Student: The target is cerato-platanin from Ceratocystis fimbriata f. sp. platani.

Target sequence: VSISYDPIYAADLSMGSVACSNGDHGLMAQYPTLGEVPGFPNVGGIPDIAGWDSPSCGTCWKVTIPNGNSIFIRGVDSGRGGFNVNPTAFTKLVGSTEAGRVDNVNYVQVDLSNCINGAN

Starting binder: SEKLRRLGEFIVWFHENIMPLIEKKIREELKGVFSEKEIDEIIAEVHDYVAEGNKQLWRKFAQ

The predicted pose of the binder on its target:
Amino acid sequence: VSISYDPIYAADLSMGSVACSNGDHGLMAQYPTLGEVPGFPNVGGIPDIAGWDSPSCGTCWKVTIPNGNSIFIRGVDSGRGGFNVNPTAFTKLVGSTEAGRVDNVNYVQVDLSNCINGAN
Amino acid sequence: SEKLRRLGEFIVWFHENIMPLIEKKIREELKGVFSEKEIDEIIAEVHDYVAEGNKQLWRKFAQ
Repeated sequence: VSISYDPIYAADLSMGSVACSNGDHGLMAQYPTLGEVPGFPNVGGIPDIAGWDSPSCGTCWKVTIPNGNSIFIRGVDSGRGGFNVNPTAFTKLVGSTEAGRVDNVNYVQVDLSNCINGAN
Repeated sequence: SEKLRRLGEFIVWFHENIMPLIEKKIREELKGVFSEKEIDEIIAEVHDYVAEGNKQLWRKFAQ
């Protein structure tokens, strides 16, 4: 899978613009904007969220790129072909945004505390 | 921006007040022809289209 970034995943983005909006697994009722989600800015679309109200909404993932660097990403949106994250999170993982995308990343679900309690 | 803030408030309101009515109508109109699982999938697809549309509106007014 790959990781990319999208500036749309900014603090002011309405949670009604992502897969994890309303519904049983959505995050919008608690956190109307992306910036209010515990773990911001390390958020974005993840492969395990197939679409609206996925049971994987709000889950935490350790993403590791080929050079061994890793980051914890909290899923709020669907991720076609991979992770698509806030640019600050991407820069922390990769070092810059110049590449646009990094292929062959590994990922594993981890305990939510890794995304919330600042392991990044 | 004030435009993005107001748009965001409208989008939340829409999801709280309008989307449940749309979901209810879809289920009412399709029951007996589609299974409940198929209706769930249709509703999820509608939500995904709405979310994508909201992203496009956001991109338009973030300029």

Every structure and binding effect discussed here is computed, not measured.

What happens with the binder edits H47N and W58R?

Tutor: In helix 2, His47 hydrogen-bonds to target Trp52, and Trp58 covers target Ile8, Asp12, Leu13 and Ser14. The variant is predicted to bind far worse. No reliable pose emerges, and neither edit can be blamed alone.

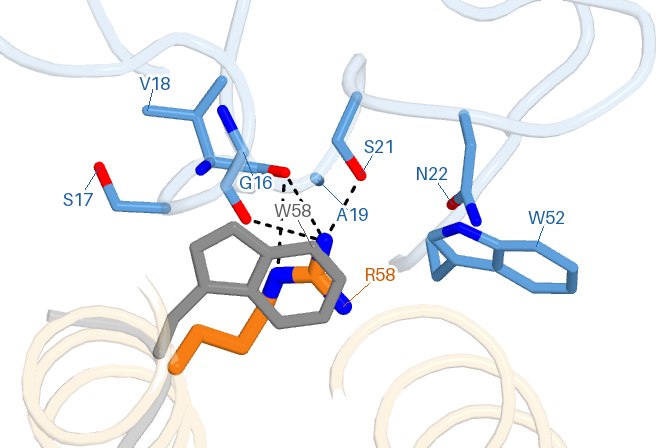
W58R near target Gly16, Ser17 and Trp52, with the old binder overlaid on the new pose: old side chain gray, new orange, target residues blue. Each close-up shows one of several predicted models, with close polar atoms joined by dashes; only those that persist from model to model count as bonds in the text.

Student: What about I43V in helix 2?

Tutor: Ile43 rests against target Trp52. Predicted binding is about unchanged, so the starting binder remains the working design. Valine keeps that contact, suggesting the extra carbon is dispensable.

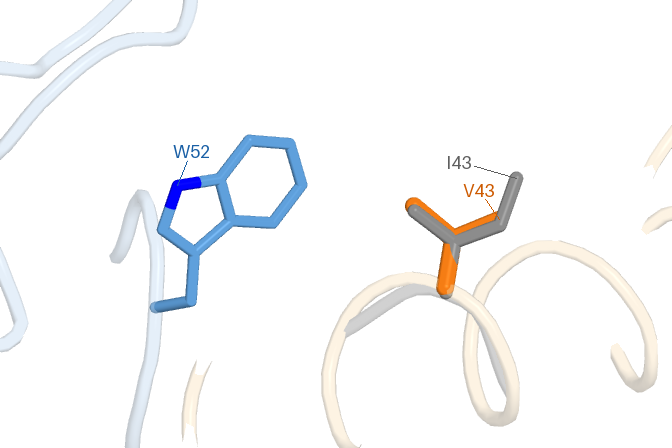
I43V beside target Trp52.

Student: And A51P, further along that helix?

Tutor: Ala51 sits against target Ser17 and Val18. Predicted binding is far weaker. Proline touches both, but binder His15 and His47 lose hydrogen bonds to target Asn22 and Trp52. Lacking a backbone NH, proline probably distorts the helix.

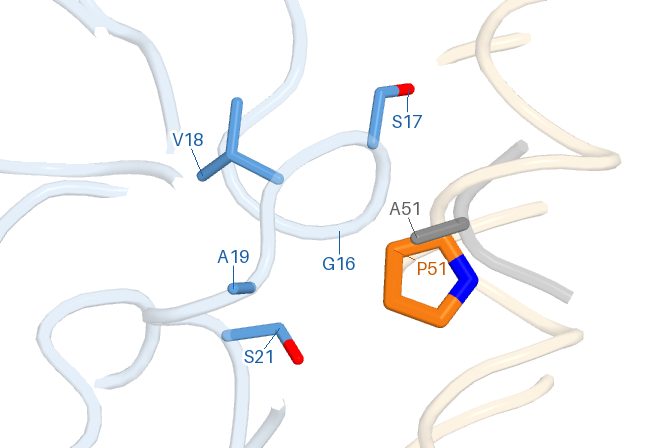
A51P near target Ser17 and Val18.

Student: How do N54Q and W58F fare together?

Tutor: Asn54, in helix 2, hydrogen-bonds to the target's Gly16 backbone, while Trp58 covers the patch around target Leu13. Predicted binding is similar, and neither edit is kept. Glutamine loses that bond, and phenylalanine reaches only target Leu13 and Ser14. A new salt bridge from binder Glu52 to target Arg80 may compensate.

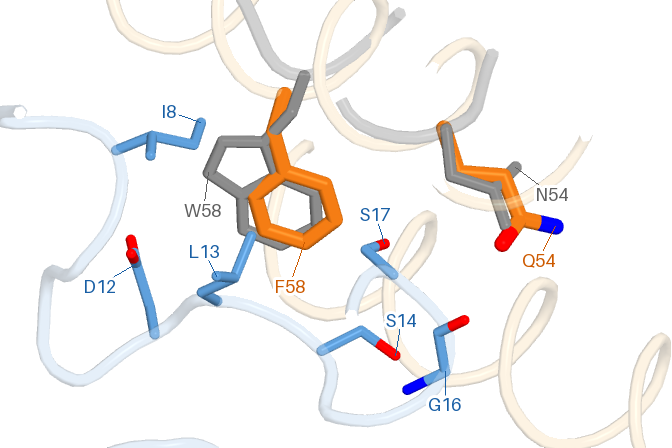
W58F and N54Q near target Leu13, Ser14, Gly16 and Ser17.

Student: What does W58Y do alone?

Tutor: Trp58 lies across target Ile8, Asp12, Leu13 and Ser14. The variant is predicted to bind better and becomes the working design. Tyrosine still contacts Leu13 and Ser14 and adds hydrogen bonds to the target backbone at Asp12 and Ser14. A ring bearing a hydroxyl seems to suit this partly polar patch.

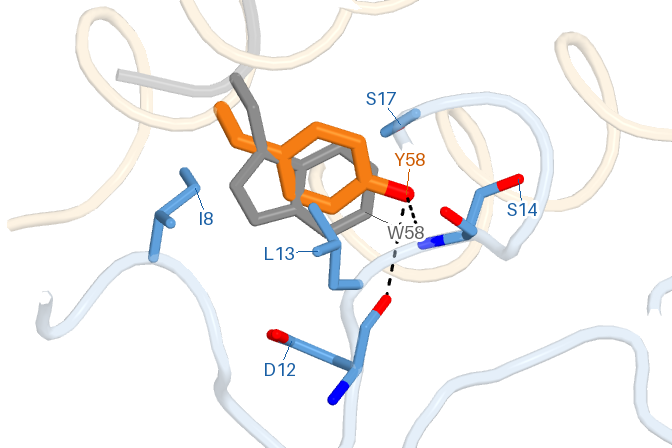
W58Y near target Asp12, Leu13 and Ser14.

Student: What about V12Y, H47F, D48Q and K55F?

Tutor: Val12, in helix 1, touches target Met28 and Pro32. In helix 2, His47 and Asp48 hydrogen-bond to target Trp52, while Lys55 pairs with target Asp77 and bonds to the Ser17 backbone. These edits are predicted to diminish binding greatly. Tyr12 and Gln48 preserve their predecessors' contacts, but the phenylalanines offer only packing. Their lost polar bonds are a plausible cause.

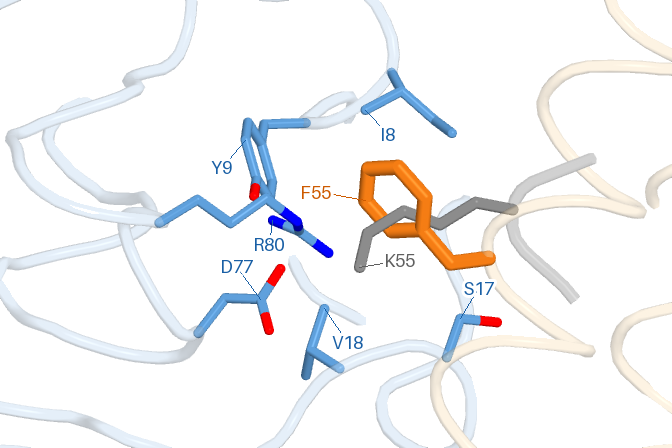
K55F near target Ile8, Tyr9, Ser17 and Asp77.

Student: And E23K, K31G, D48N and Y58M?

Tutor: Glu23, in helix 1, grazes target Asn22 and Trp52, and Lys31, in the loop, has no lasting contact. Asp48 bonds to the target backbone at Trp52, Tyr58 at Asp12 and Ser14. Predicted binding is weaker. Asn48 keeps its bond, but Met58 touches only target Leu13. Losing tyrosine's ring and hydroxyl may matter, though the other edits could contribute.

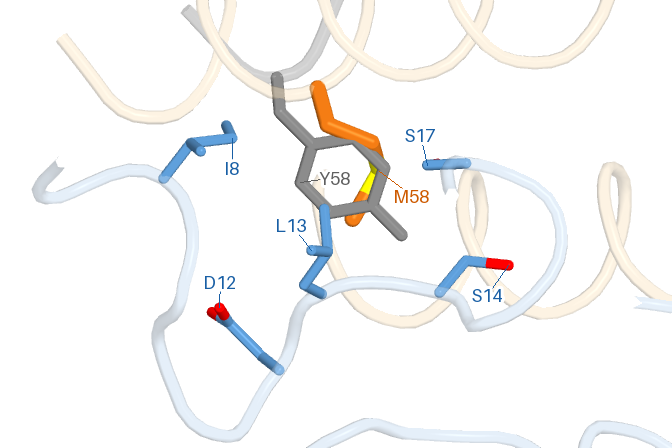
Y58M near target Asp12, Leu13 and Ser14.

Student: Suppose Y58M comes with V12I, H47N and Q56L?

Tutor: Tyr58 bonds to the target backbone, Val12 touches target Met28 and Pro32, and His47 holds target Trp52. Gln56, in helix 2, has no stable partner. This variant is predicted to bind much worse. Ile12 and Asn47 retain their positions' contacts, but Met58 lacks tyrosine's hydrogen bonds, and binder Lys55 loses its bond to target Ser17. That may explain part of the drop.

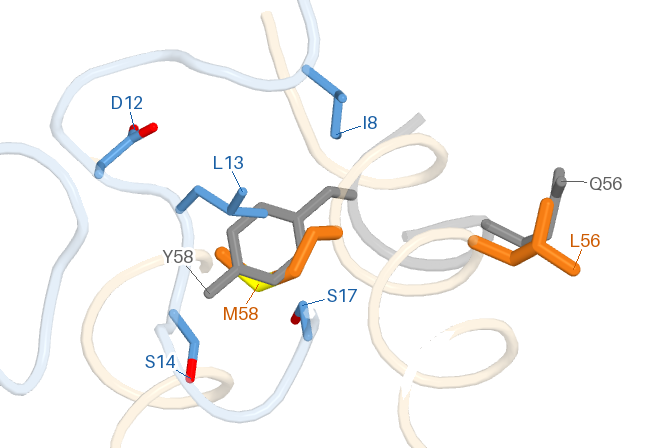
Y58M and Q56L, with target Leu13, Ser14 and Ser17.

Student: What do H15W and E16F do in helix 1?

Tutor: His15 bonds to the target's Gly16 backbone and touches its Met28, which Glu16 only brushes. Predicted binding hardly moves, and the working design stays. Trp15 keeps the bond and adds target Ser21 and Asn22, while Phe16 meets target Met28 and Ala29. Binder His47 loses its bond to target Trp52, perhaps offsetting the added packing.

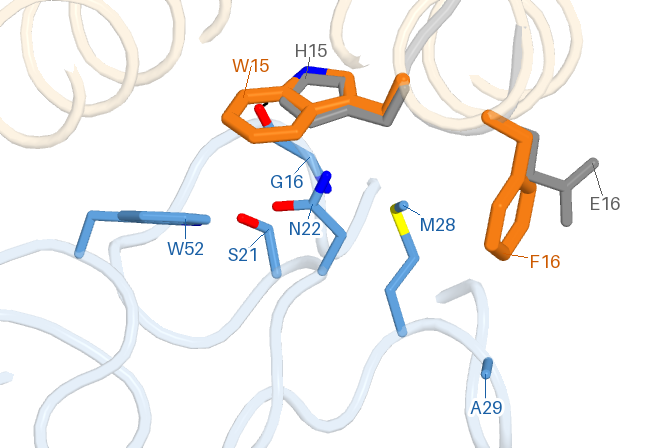
H15W and E16F near target Gly16, Asn22, Met28 and Ala29.

Student: How about E23K with R59M?

Tutor: Glu23 skims target Asn22 and Trp52. Arg59, late in helix 2, forms a salt bridge with target Asp6 and leans on its Ile8. Predicted binding is much weaker, with no trustworthy pose. Uncharged methionine cannot form that bridge, which is a likely cause, although R59M is not isolated.

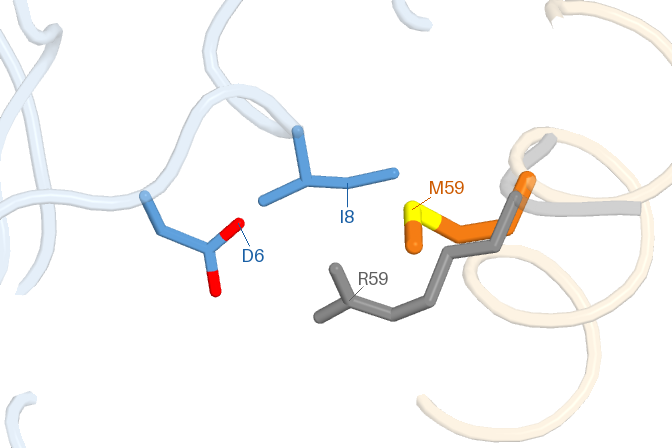
R59M near target Asp6 and Ile8.

Student: And L4R, I11S, H47L and D48Q?

Tutor: In helix 1, Leu4 just reaches target Asp12, and Ile11 lies against target Ser14 and Gly16. His47 and Asp48 bond to target Trp52. The set is predicted to diminish binding sharply. The pose is too uncertain to read, but serine offers less packing surface, and leucine's side chain cannot hydrogen-bond, so both may contribute.

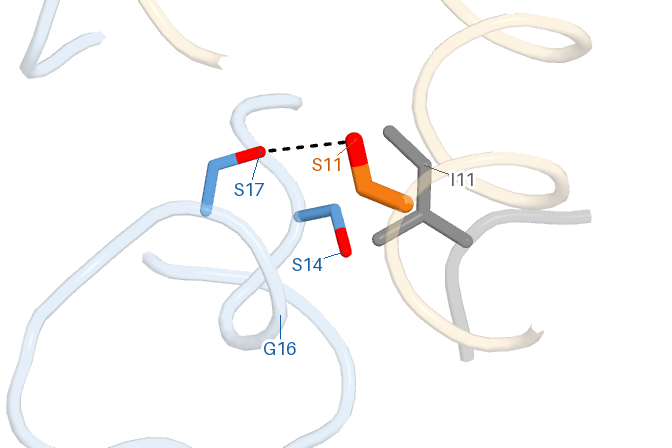
I11S near target Ser14, Gly16 and Ser17.

Student: What comes of V12K and H15L?

Tutor: Val12 contacts target Met28 and Pro32, and His15 bonds to the target's Gly16 backbone. The pair is predicted to boost binding slightly and enters the working design. Lys12 keeps valine's contacts. Leu15 loses the Gly16 bond but nestles against target Gly16 and Met28, its own backbone bonding to target Asn22. Packing may matter more here than histidine's polarity, though the edits cannot be separated.

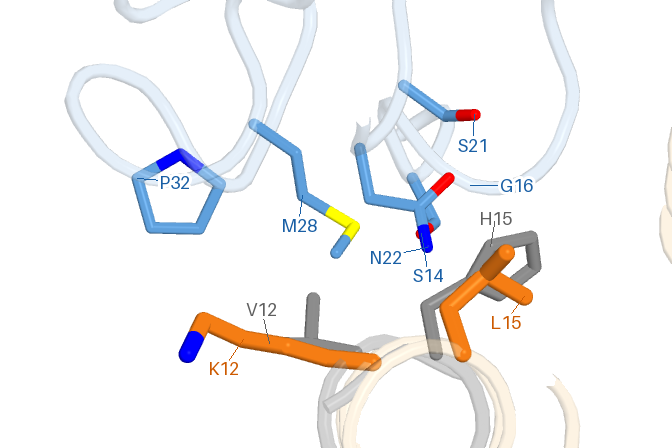
H15L and V12K near target Gly16, Asn22, Met28 and Pro32.

Student: What about H47K by itself?

Tutor: His47 both presses against target Trp52 and hydrogen-bonds to it. The variant is predicted to bind far worse. Lysine keeps the contact without the bond, and binder Leu15 loses its bond to target Asn22. A compact polar ring probably fits here better than a flexible charged chain.

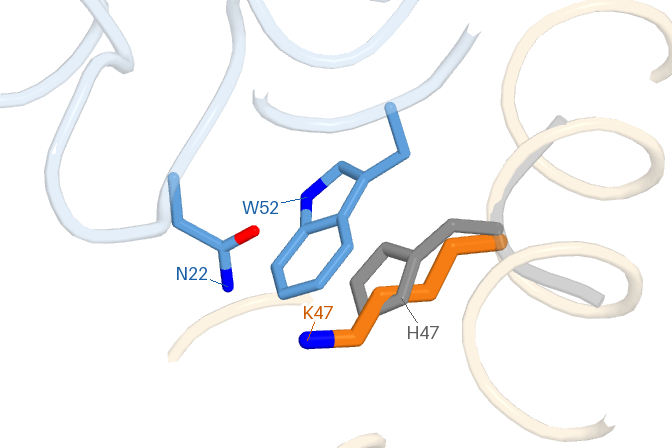
H47K near target Asn22 and Trp52.

Student: And E16L, E36K, D48N and Y58F?

Tutor: Glu16 brushes target Met28, and Glu36, in helix 2, has no lasting contact. Asp48 bonds to the target's Trp52 backbone and now pairs with its Arg80, while Tyr58 bonds to target Ser14. Predicted binding is essentially level, so the working design stands. Leu16 settles onto Met28 and binder Glu52 takes over the Arg80 bridge, but Phe58 lacks the Ser14 bond. Gains and losses may cancel.

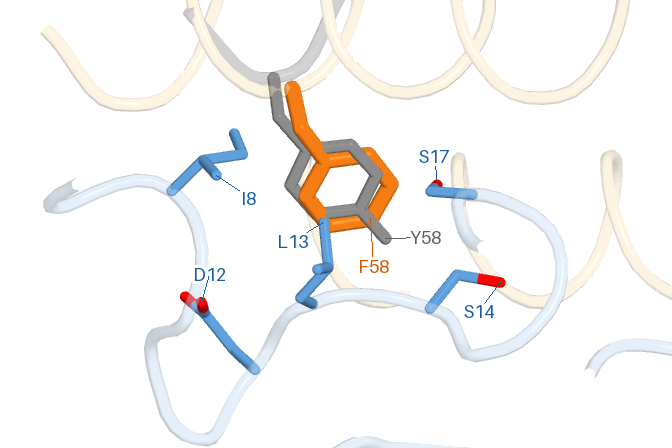
Y58F near target Leu13 and Ser14.

Student: What if E16L and D48N come with K12I and L21E?

Tutor: Glu16 and Asp48 start with those same contacts. Lys12 touches target Met28 and Pro32, and Leu21, in helix 1, has no regular target partner. Predicted binding is slightly stronger, making this the working design. Ile12 keeps lysine's contacts, Leu16 joins it on Met28, Asn48 retains the backbone bond, and binder Glu52 again pairs with target Arg80. More hydrophobic cover around Met28 may help, but no single edit earns the credit.

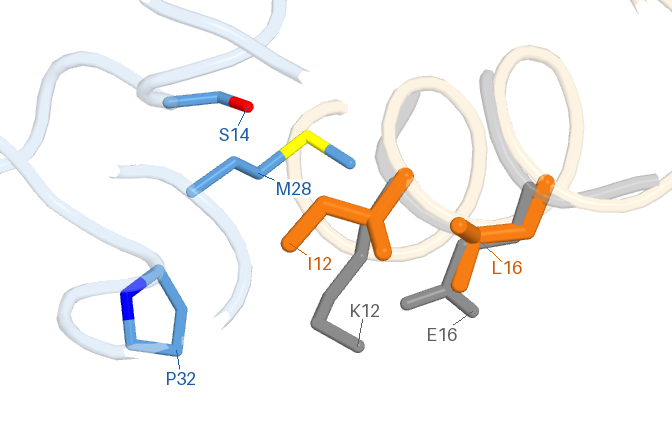
K12I and E16L near target Met28 and Pro32.

Student: What does Y58W do in this setting?

Tutor: Tyr58 touches target Leu13 and Ser14, bonding to the latter's backbone. Predicted binding is about the same, and tyrosine stays. Tryptophan trades that bond for contact with target Ile8 and Asp12, while binder Ile11 and Ala51 lose packing. Tyrosine's earlier advantage apparently depends on the surrounding design.

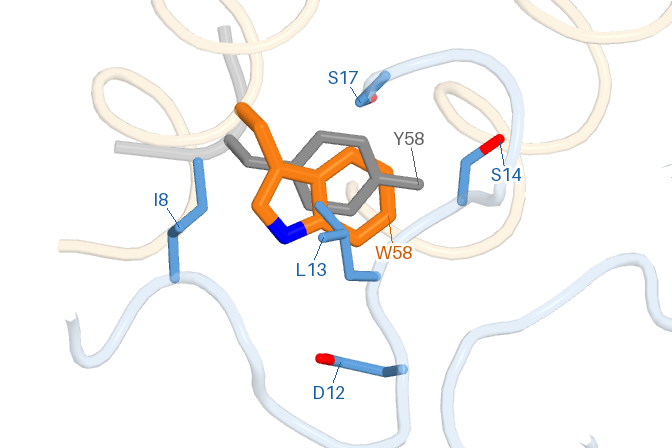
Y58W near target Ile8, Asp12, Leu13 and Ser14.

Student: How about L16F, N48A, N54L and R59I?

Tutor: Leu16 touches target Met28, Asn48 and Asn54 bond to the target backbone at Trp52 and Gly16, and Arg59 pairs with target Asp6. The variant is predicted to bind far worse and has no dependable pose. Removing those polar side chains together is a plausible reason.

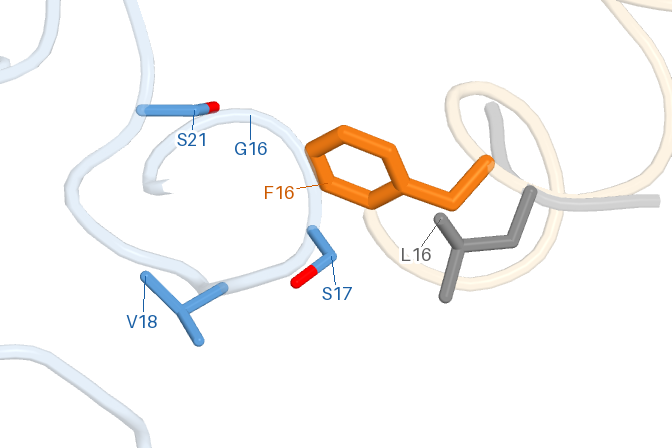
L16F, with the old binder overlaid on the new pose, near target Gly16, Ser17, Val18 and Ser21.

Student: Which design comes out best overall?

Tutor: The one carrying V12I, H15L, E16L, L21E, D48N and W58Y. It is predicted to bind far better than the starting binder, with a confidently modelled interface.

Final sequence: SEKLRRLGEFIIWFLLNIMPEIEKKIREELKGVFSEKEIDEIIAEVHNYVAEGNKQLYRKFAQ

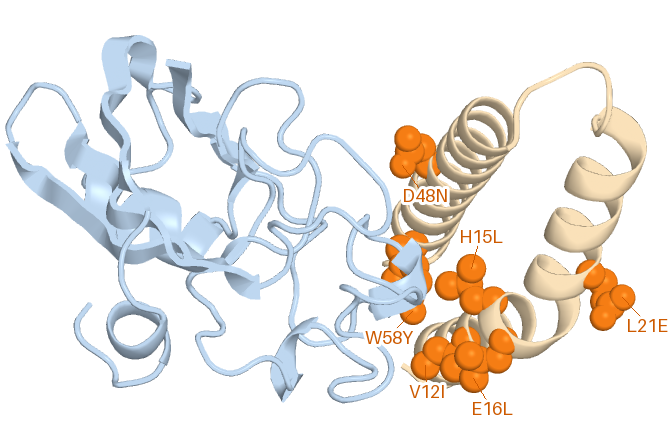
The final complex, with the target pale blue, the binder pale orange and side chains that differ from the start as orange spheres.

Student: So what does this target want from a binder?

Tutor: On helix 1, the predictions favor hydrophobic packing: Ile11 against target Ser14 and Gly16, and Ile12, Leu15 and Leu16 around target Met28. Positions 12, 15 and 16 tolerate some variety.

On helix 2, they favor more specific chemistry. His47 and either asparagine or aspartate at 48 hydrogen-bond to target Trp52, while small Ala51 fits against target Ser17 and Val18. Asn54 bonds to target Gly16, though glutamine appears tolerable. Positively charged Lys55 and Arg59 meet target Asp77 and Asp6. Position 58 suits an aromatic ring over target Leu13 and Ser14, with tyrosine adding backbone hydrogen bonding.

The predictions argue most directly against proline at 51 and lysine at 47. Combined edits also cast doubt on other replacements for His47, on methionine at 58, and on trading the charges at 55 and 59 for hydrophobic side chains.